# A Helical Minibinder for a STAS/SEC14 Domain-Containing Protein

An arginine projects from a helix of the target, its positively charged guanidinium group at the end of a long, flexible side chain. With a neighbouring lysine, a pair of prolines and a loop-borne tyrosine, it belongs to a site that mixes charged, polar and nonpolar surfaces. The target is a STAS/SEC14 domain-containing protein from unclassified candidate division Zixibacteria, and its partner is a minibinder of 75 residues.

Target sequence: MSFSMNFTIDADQERRVIFSKIYGIWKEETAHEYHDEFMKVVQPLLTEKWVKLINLLNWKTSYPEMVAVIGEHINWCHTHNAVYSIYVVDNPITRNQLKRMIAHSDYPEECKIFASVSEADRFLKEKGF

Starting binder: NKDYKAMTPEQRKAEIAELKELLKAQKQELAKLQRELAGAEPGSKEADDAEYFIGAIKAQMVQTKAKLKFLYALQ

Predicted starting complex, target first:
């Protein structure tokens, strides 16, 4: 079985922001690969407060079973010094899927949803990131 | 994991409206995916991906319909 990997993960070390774009087709294996790669990229930031900005504008939906996988990813972030998980989404299907992922986490108040990248980035800058 | 019984009538009405909008979008996406599958070469990556997303959207629609049924029973 083969997947196409459809994400980017980039660290802005100065701002302490992880930027990620999510696109295309995700299967359960893709979500596990994303978490593994995310852990590698974020390693230099783990000793201090950091945040993430996740662009979901081009993400296709997935099976409901993936909700728990992403919920545990959110928990991992916020038990390792993440302060905010910021999501950009404008599609009601993706928005509903994201809300369920957030609800499966222990950190729903740390998760914020915006309709545009500019609004999301402004929020982070206002918080000192 | 919303507690629909704990909601006010206005909150339940808003949730019903949101779920109806979601279901409408899910039905439109399903129809789009079914057309993509019909136009794809059998056994291609395009066909396999469409089949995967058709399954996913159908599973989500079952959950959306169940939530609506539960909320209507509370009205």
């Amino acid at each position: 079985m083969s997947f196409s990997m459809n994400f980017t993960i980039d660290a802005d070390q100065e701002r302490r922001v992880i930027f990620s774009k999510i696109y295309g087709i995700w299967k359960e294996e893709t979500a596990h690969e994303y978490h593994d790669e995310f852990m590698k990229v974020v390693q230099p930031l783990l000793t201090e407060k950091w945040v993430k900005l996740i662009n979901l504008l081009n993400w296709k939906t997935s099976y409901p079973e993936m909700v728990a996988v992403i919920g545990e990813h959110i928990n991992w972030c916020h038990t390792h010094n993440a302060v905010y998980s910021i999501y950009v989404v404008d599609n009601p299907i993706t928005r509903n899927q994201l809300k369920r992922m957030i609800a499966h986490s222990d950190y729903p108040e740390e998760c914020k949803i915006f309709a545009s990248v500019s609004e999301a980035d402004r929020f982070l800058k206002e918080k000192g990131f | 994991n919303k507690d629909y019984k704990a909601m006010t009538p206005e909150q339940r009405k808003a949730e019903i409206a949101e779920l109806k909008e979601l279901l409408k979008a899910q039905k439109q996406e399903l129809a789009k995916l079914q057309r993509e599958l019909a136009g794809a070469e059998p056994g291609s990556k395009e066909a396999d991906d469409a089949e995967y997303f058709i399954g996913a959207i159908k599973a989500q629609m079952v959950q959306t319909k169940a939530k609506l049924k539960f909320l209507y029973a509370l009205q």

All structures and binding effects described here come from computation, and none has been measured in a laboratory.

In the starting model, the binder's first helix lies along target Pro92, Ile93, Asn96 and Lys99. Its second helix crosses the target loops bearing Ile25 and Tyr63 and reaches the target's arginine, Arg100. Each mutant is made from, and compared with, the incumbent, meaning the best design so far.

## Gln60Phe

With Gln60Phe in place, the binder is predicted to underperform the incumbent. Binder Gln60, on the second helix, hydrogen-bonds to target Thr61, Gln97 and the backbone of Ser62 while resting against Pro64. A phenyl ring is bulkier than an amide and cannot supply those bonds, which probably accounts for the loss, although the mutant cannot be placed reliably on the target. Gln60 stays.

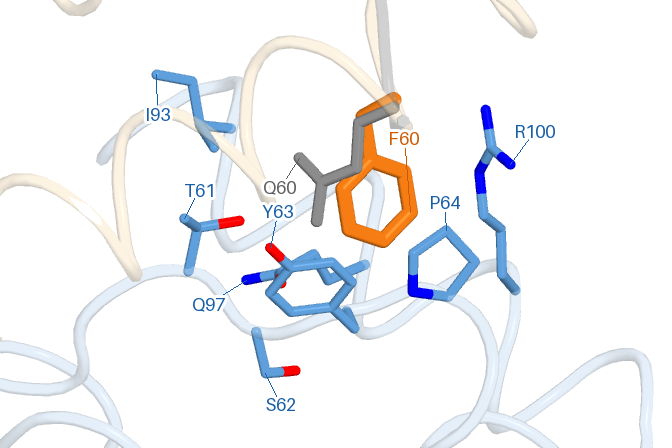
Gln60Phe with target Thr61, Ser62, Pro64 and Gln97, showing the old side chain in gray, the new one in orange and target residues in blue. The close-ups each come from a single predicted structure, whose polar contacts are dashed; the description keeps to bonds found in a majority of the models.

## Glu18Ala

Glu18Ala makes the binder a worse partner for the target in the calculation. Binder Glu18, on the first helix, forms a salt bridge with target Lys99, and alanine has neither the charge nor the reach to replace it. No dependable structure emerges for the mutant, so the missing ion pair is an inferred cause. Glu18 is retained.

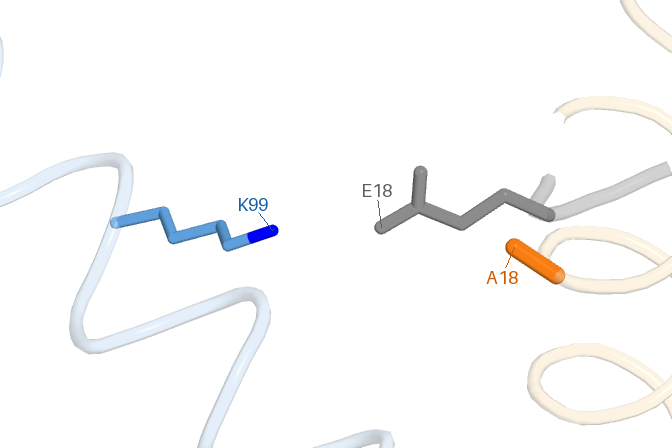
Glu18Ala beside target Lys99.

## Gln63Glu

Of the incumbent and the Gln63Glu mutant, neither is predicted to be the better binder. Binder Gln63, on the second helix, touches target Pro64 and hydrogen-bonds to Arg100. Glutamate trades these contacts for a salt bridge to the same arginine. The binder also shifts, bringing its Glu21 against target Pro92 and its Tyr52 into a hydrogen bond with target Glu65. Gains and losses may cancel, and the incumbent stands.

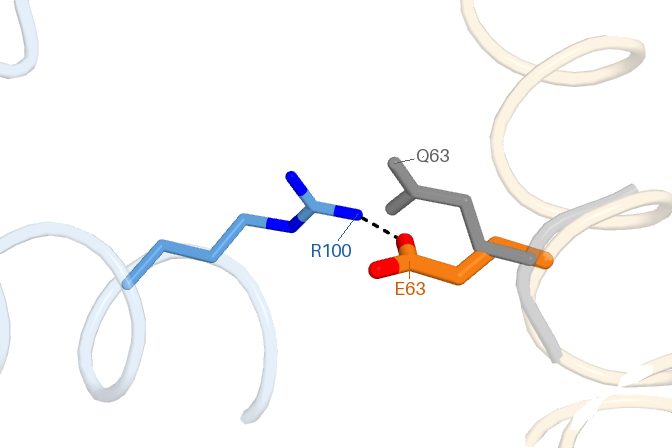
Gln63Glu beside target Arg100, with the old binder superimposed on the new pose.

## Leu22Phe + Gln26Ile

With Leu22Phe + Gln26Ile, binding is expected to decrease relative to the incumbent. On the binder's first helix, Leu22 nestles against target Pro92, Ile93 and Asn96, and binder Gln26 also meets that isoleucine. The mutant's position on the target is uncertain. A rigid ring may crowd the opposing helix, or the branched isoleucine may fit poorly, but the paired mutations cannot be judged separately. Neither is kept.

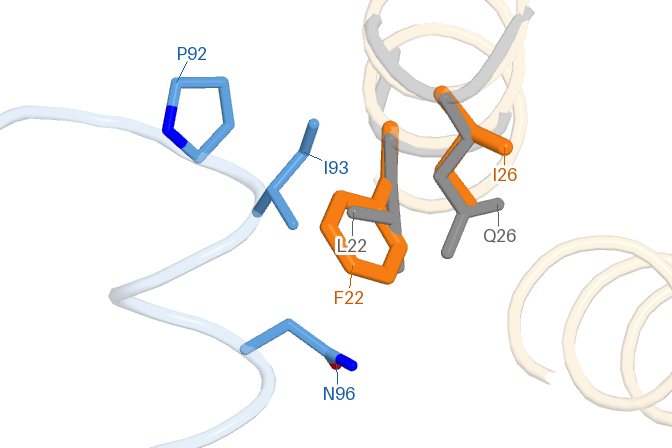
Leu22Phe + Gln26Ile laid onto the earlier design's pose, with target Pro92, Ile93 and Asn96.

## Asn1Ile

Asn1Ile leaves predicted affinity as it is. Asn1, in the loop at the binder's amino terminus, only grazes target Ala103, and isoleucine finds no lasting partner. The binder moves so that its Glu21 meets target Pro92, without evident benefit. A nonpolar side chain presumably offers little where it has nothing to lie against, and the mutation is dropped.

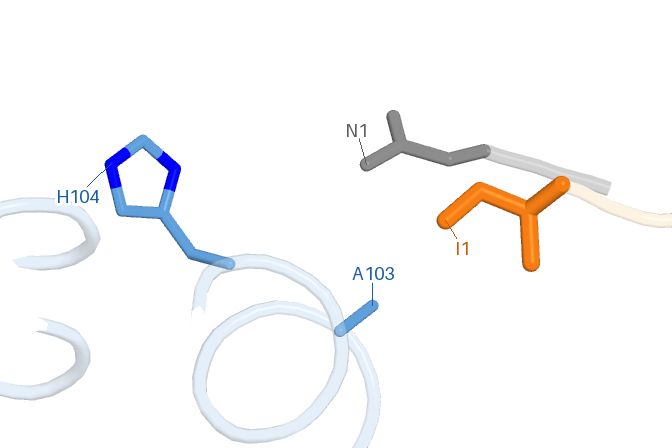
Asn1Ile near target Ala103 and His104.

## Lys45Arg

Carrying Lys45Arg, the modelled binder appears to match the incumbent. Binder Lys45, early in the second helix, has no persistent contact with the target. Arginine brings its positive charge near that of target Lys27, in a shifted arrangement that again sets binder Glu21 on target Pro92. Any repulsion seems to be small or offset. The incumbent is unchanged.

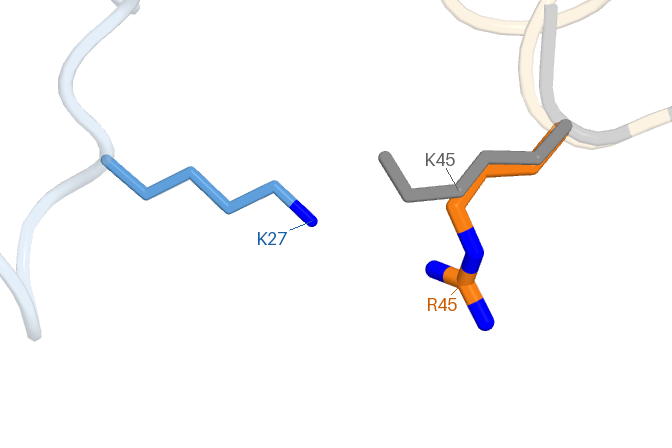
Lys45Arg near target Lys27, with the old binder superimposed on the new pose.

## Asp49Phe + Gln63Leu

Asp49Phe + Gln63Leu makes no appreciable difference to computed binding. On the second helix, binder Asp49 lies against target Ile25, and phenylalanine extends that contact to target Tyr63. Binder Leu63, however, gives up the glutamine's contacts with target Pro64 and Arg100. As the binder repositions, its Glu21 touches target Pro92 and pairs with target Arg95, and its Tyr52 hydrogen-bonds to target Glu65. The two mutations could be individually neutral or could offset each other, and neither is carried forward.

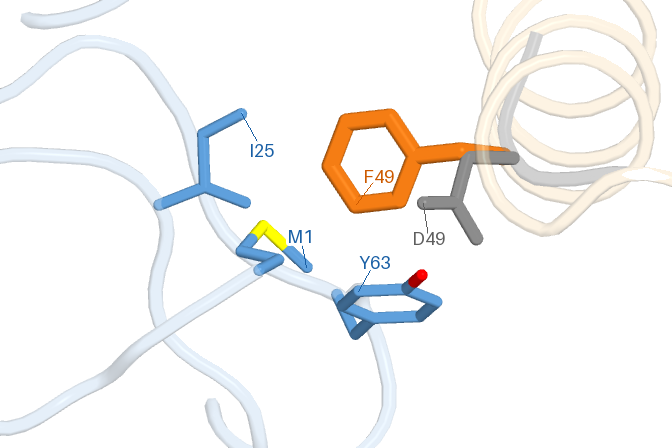
Asp49Phe with target Met1, Ile25 and Tyr63, the old binder being overlaid on the new pose.

## Phe53Leu

Between the incumbent and the Phe53Leu mutant, the better predicted binder is the mutant, by a wide margin. Binder Phe53, on the second helix, sits against target Ile25, Lys60 and Thr61, where two loops come together. Leucine touches the same residues, so the contacts alone do not explain the gain. One possibility is that a smaller, more flexible side chain covers this surface with less strain than a flat ring. The mutant becomes the incumbent.

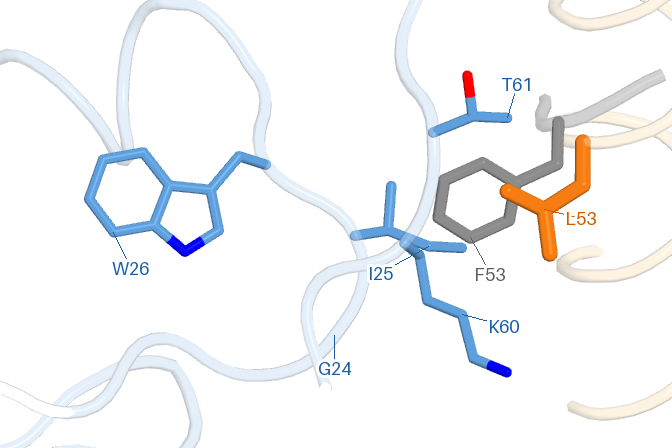
Phe53Leu among target Gly24, Ile25, Trp26, Lys60 and Thr61.

## Leu22Val + Lys67Asp

Once Leu22Val + Lys67Asp is added, binding is expected to increase greatly over the incumbent. Binder Lys67, late in the second helix, holds a positive charge close to target Arg100, and aspartate turns that encounter into a salt bridge. On the first helix, binder Val22 keeps leucine's contacts with target Pro92 and Asn96 but lets go of Ile93. Binder Gln60 also gains packing against target Gln97.

Exchanging repulsion for attraction is an appealing explanation, but neither mutation is tested alone, so the credit belongs to the pair. Both join Phe53Leu in the new incumbent.

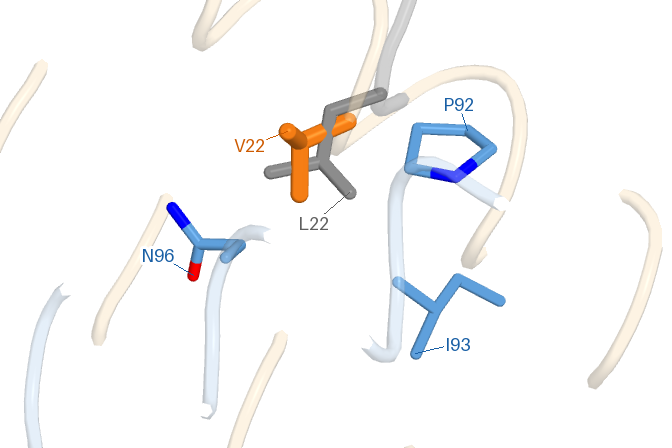
Leu22Val with target Pro92, Ile93 and Asn96.

## Asn1Leu + Asp48Val

Computed affinity is essentially unaltered by Asn1Leu + Asp48Val. At the binder's terminus, leucine brushes target Ala103 as lightly as asparagine does. At position 48 of the second helix, neither aspartate nor valine consistently engages the target. The added nonpolar surface apparently goes unused, and the pair is set aside.

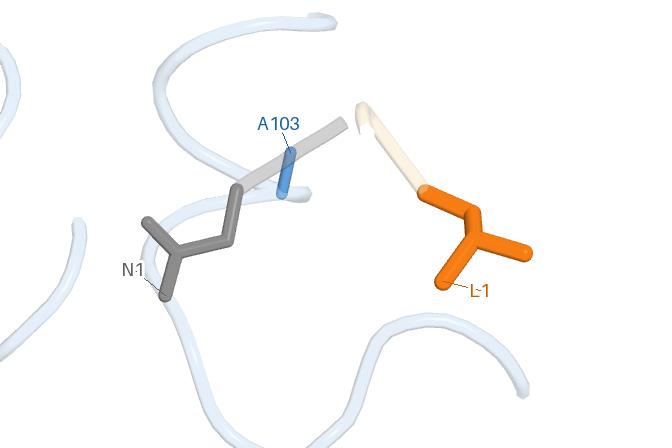
Asn1Leu near target Ala103, with the old binder superimposed on the new pose.

## Asp49Tyr

With Asp49Tyr in place, the binder is predicted to fall short of the incumbent. Aspartate and tyrosine both rest on target Ile25, so the contacts offer no clear reason. Bulk alone is a doubtful explanation, since phenylalanine here brings no net penalty, albeit alongside Gln63Leu and in an earlier design. The binder keeps Asp49.

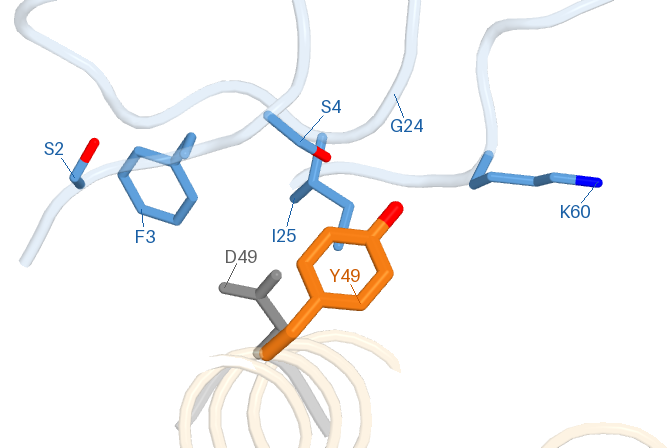
Asp49Tyr among target Ser2, Phe3, Ser4, Gly24, Ile25 and Lys60.

## Gly39Ala + Gly55Lys

Gly39Ala + Gly55Lys yields a design predicted to bind no differently from the incumbent. Binder position 39, at the end of the first helix, makes no regular target contact with either residue. On the second helix, binder Gly55 skims target Tyr63, whereas lysine packs against it, as its long hydrocarbon stem allows. Meanwhile binder Gln60 loses its packing on target Pro64, perhaps cancelling the gain. Both glycines remain.

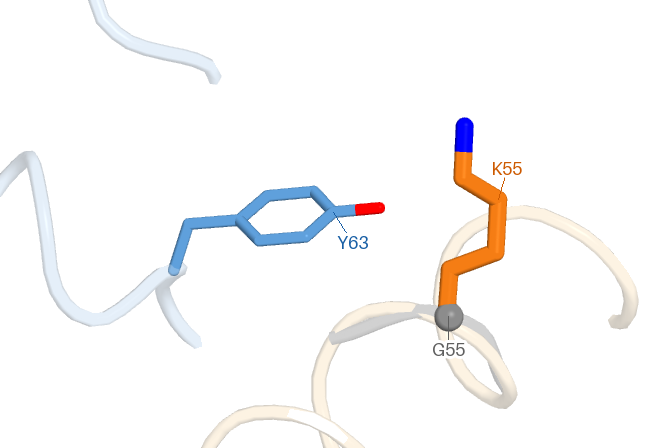
Gly55Lys beside target Tyr63.

## Val22His

Of the incumbent and the Val22His mutant, the incumbent is by far the better binder in the prediction. Binder Val22 fits against target Pro92 and Asn96, while the histidine mutant settles into no trustworthy arrangement. The larger, polar imidazole may be hard to accommodate between the helices. A poor fit for rings would also agree with the result for Leu22Phe + Gln26Ile. Valine is retained.

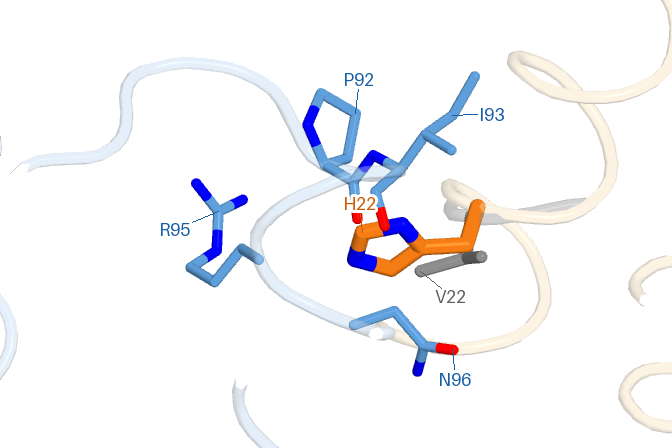
Val22His laid onto the earlier design's pose, with target Pro92, Ile93, Arg95 and Asn96.

## Val22Ala

For Val22Ala, binding is expected to stay level with the incumbent. Alanine still touches target Asn96 but no longer reaches Pro92, which binder Ala25 now contacts. Binder Gln26 also parts from target Ile93. The first helix seems able to redistribute its packing around a smaller side chain, though with no advantage, and Val22 stays.

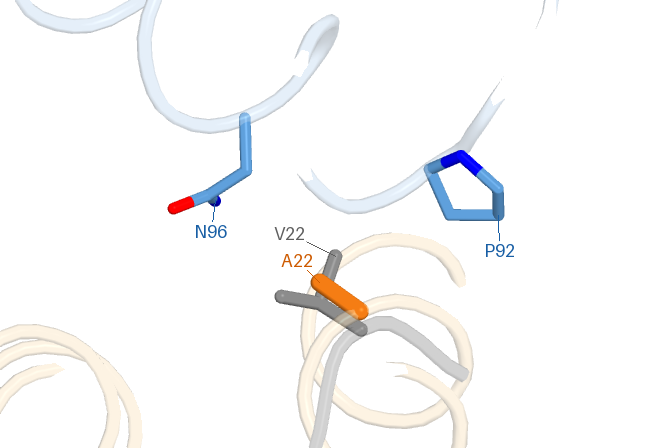
Val22Ala with target Pro92 and Asn96.

## Asp48Glu

Asp48Glu leaves modelled affinity about where it is. The mutation lengthens a second-helix side chain by a methylene group and preserves its charge. Neither acid holds a stable contact with the target, which is consistent with the neutral result. The incumbent carries on.

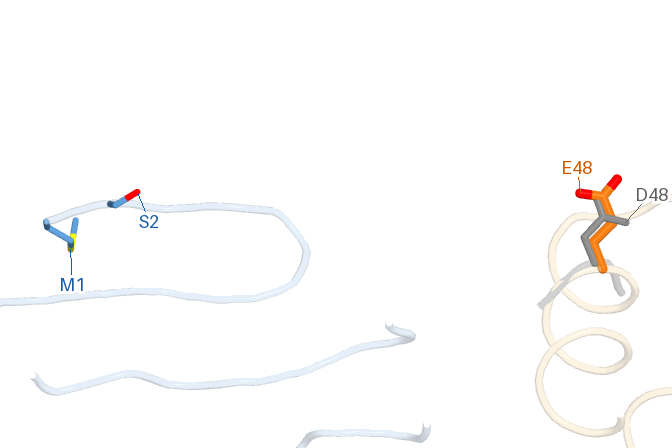
Asp48Glu near target Met1 and Ser2.

## Lys45Asn + Gln63Val

Bearing Lys45Asn + Gln63Val, the binder appears in the calculation to equal the incumbent. Binder position 45 has no settled partner before or after. Binder Gln63 leans on target Pro64 and Arg100 in this incumbent, and the shorter valine reaches only the proline. Together with the glutamate and leucine mutants, this suggests that contact between position 63 and the arginine is dispensable. Neither mutation is adopted.

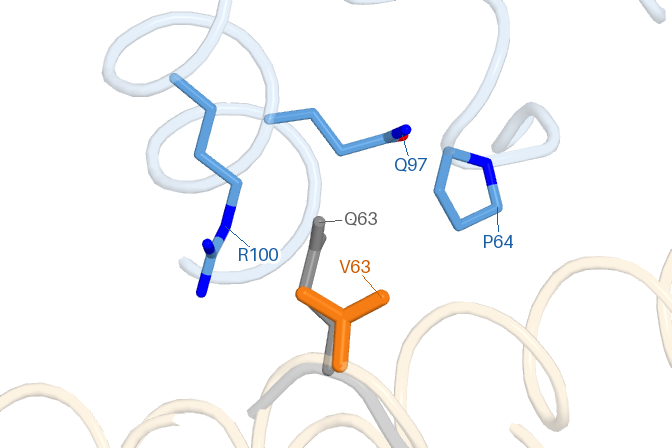
Gln63Val with target Pro64, Gln97 and Arg100.

## Leu19Gly

Leu19Gly makes the binder neither better nor worse in predicted binding. Binder Leu19, on the first helix, has only glancing contact with target Asn96 and Arg100. Glycine loses this, and binder Val22 slips off target Pro92. The leucine seems peripheral to recognition, although glycine generally destabilizes helices. Leu19 is kept.

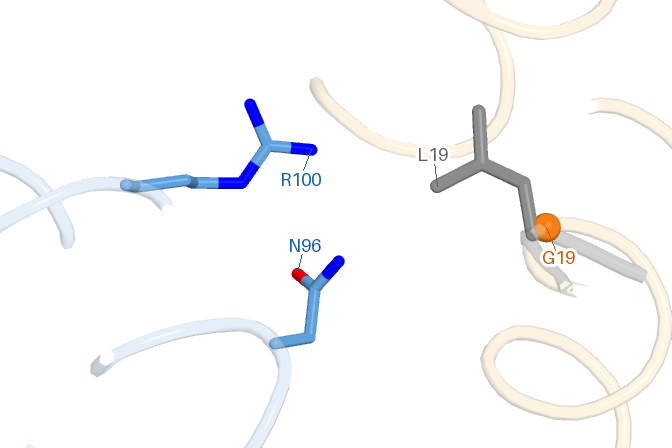
Leu19Gly near target Asn96 and Arg100.

## The resulting design

The best design overall carries Leu22Val + Phe53Leu + Lys67Asp. It is predicted to bind far better than the starting binder, and its interface is modelled with confidence.

Final binder: NKDYKAMTPEQRKAEIAELKEVLKAQKQELAKLQRELAGAEPGSKEADDAEYLIGAIKAQMVQTKADLKFLYALQ

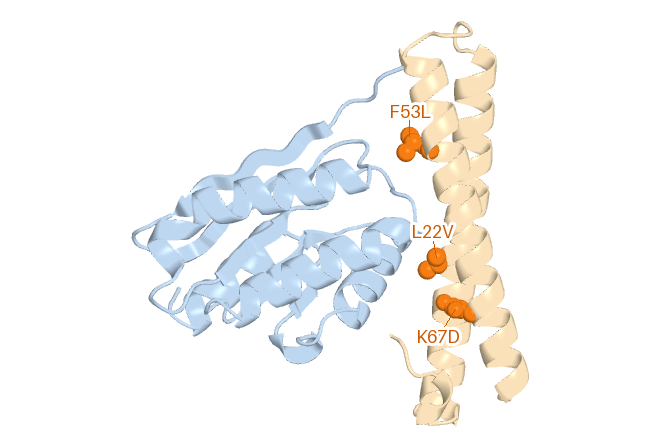
The whole final complex, with the target in pale blue, the binder in pale orange and the side chains of Leu22Val + Phe53Leu + Lys67Asp as orange spheres.

## What the target asks of a binder

The predictions favor acidic side chains opposite the target's basic pair, with binder Glu18 facing target Lys99 and binder Asp67 facing target Arg100. At the centre they favor glutamine at binder position 60, whose amide hydrogen-bonds to target Thr61 and the Ser62 backbone.

Around these polar contacts, modest aliphatic side chains fare well. Leucine at binder position 53, against target Ile25, gives the only large predicted gain traceable to a single mutation, and position 22 accepts valine or alanine. Other packing is present in the model but untested by mutation. Binder Ala25, Gln26, Glu29 and Ile57 surround target Ile93, while binder Tyr52, Ala56 and Ala59 meet target Tyr63.

The predictions argue against removing the charge at binder position 18, against phenylalanine at 53 or 60, and against tyrosine at 49 or histidine at 22. Phenylalanine at 22 and lysine at 67 are also suspect, though that evidence comes from paired mutations. The substitutions tried at binder positions 1, 19, 39, 45, 48, 55 and 63 leave computed binding much the same, even where they add a contact.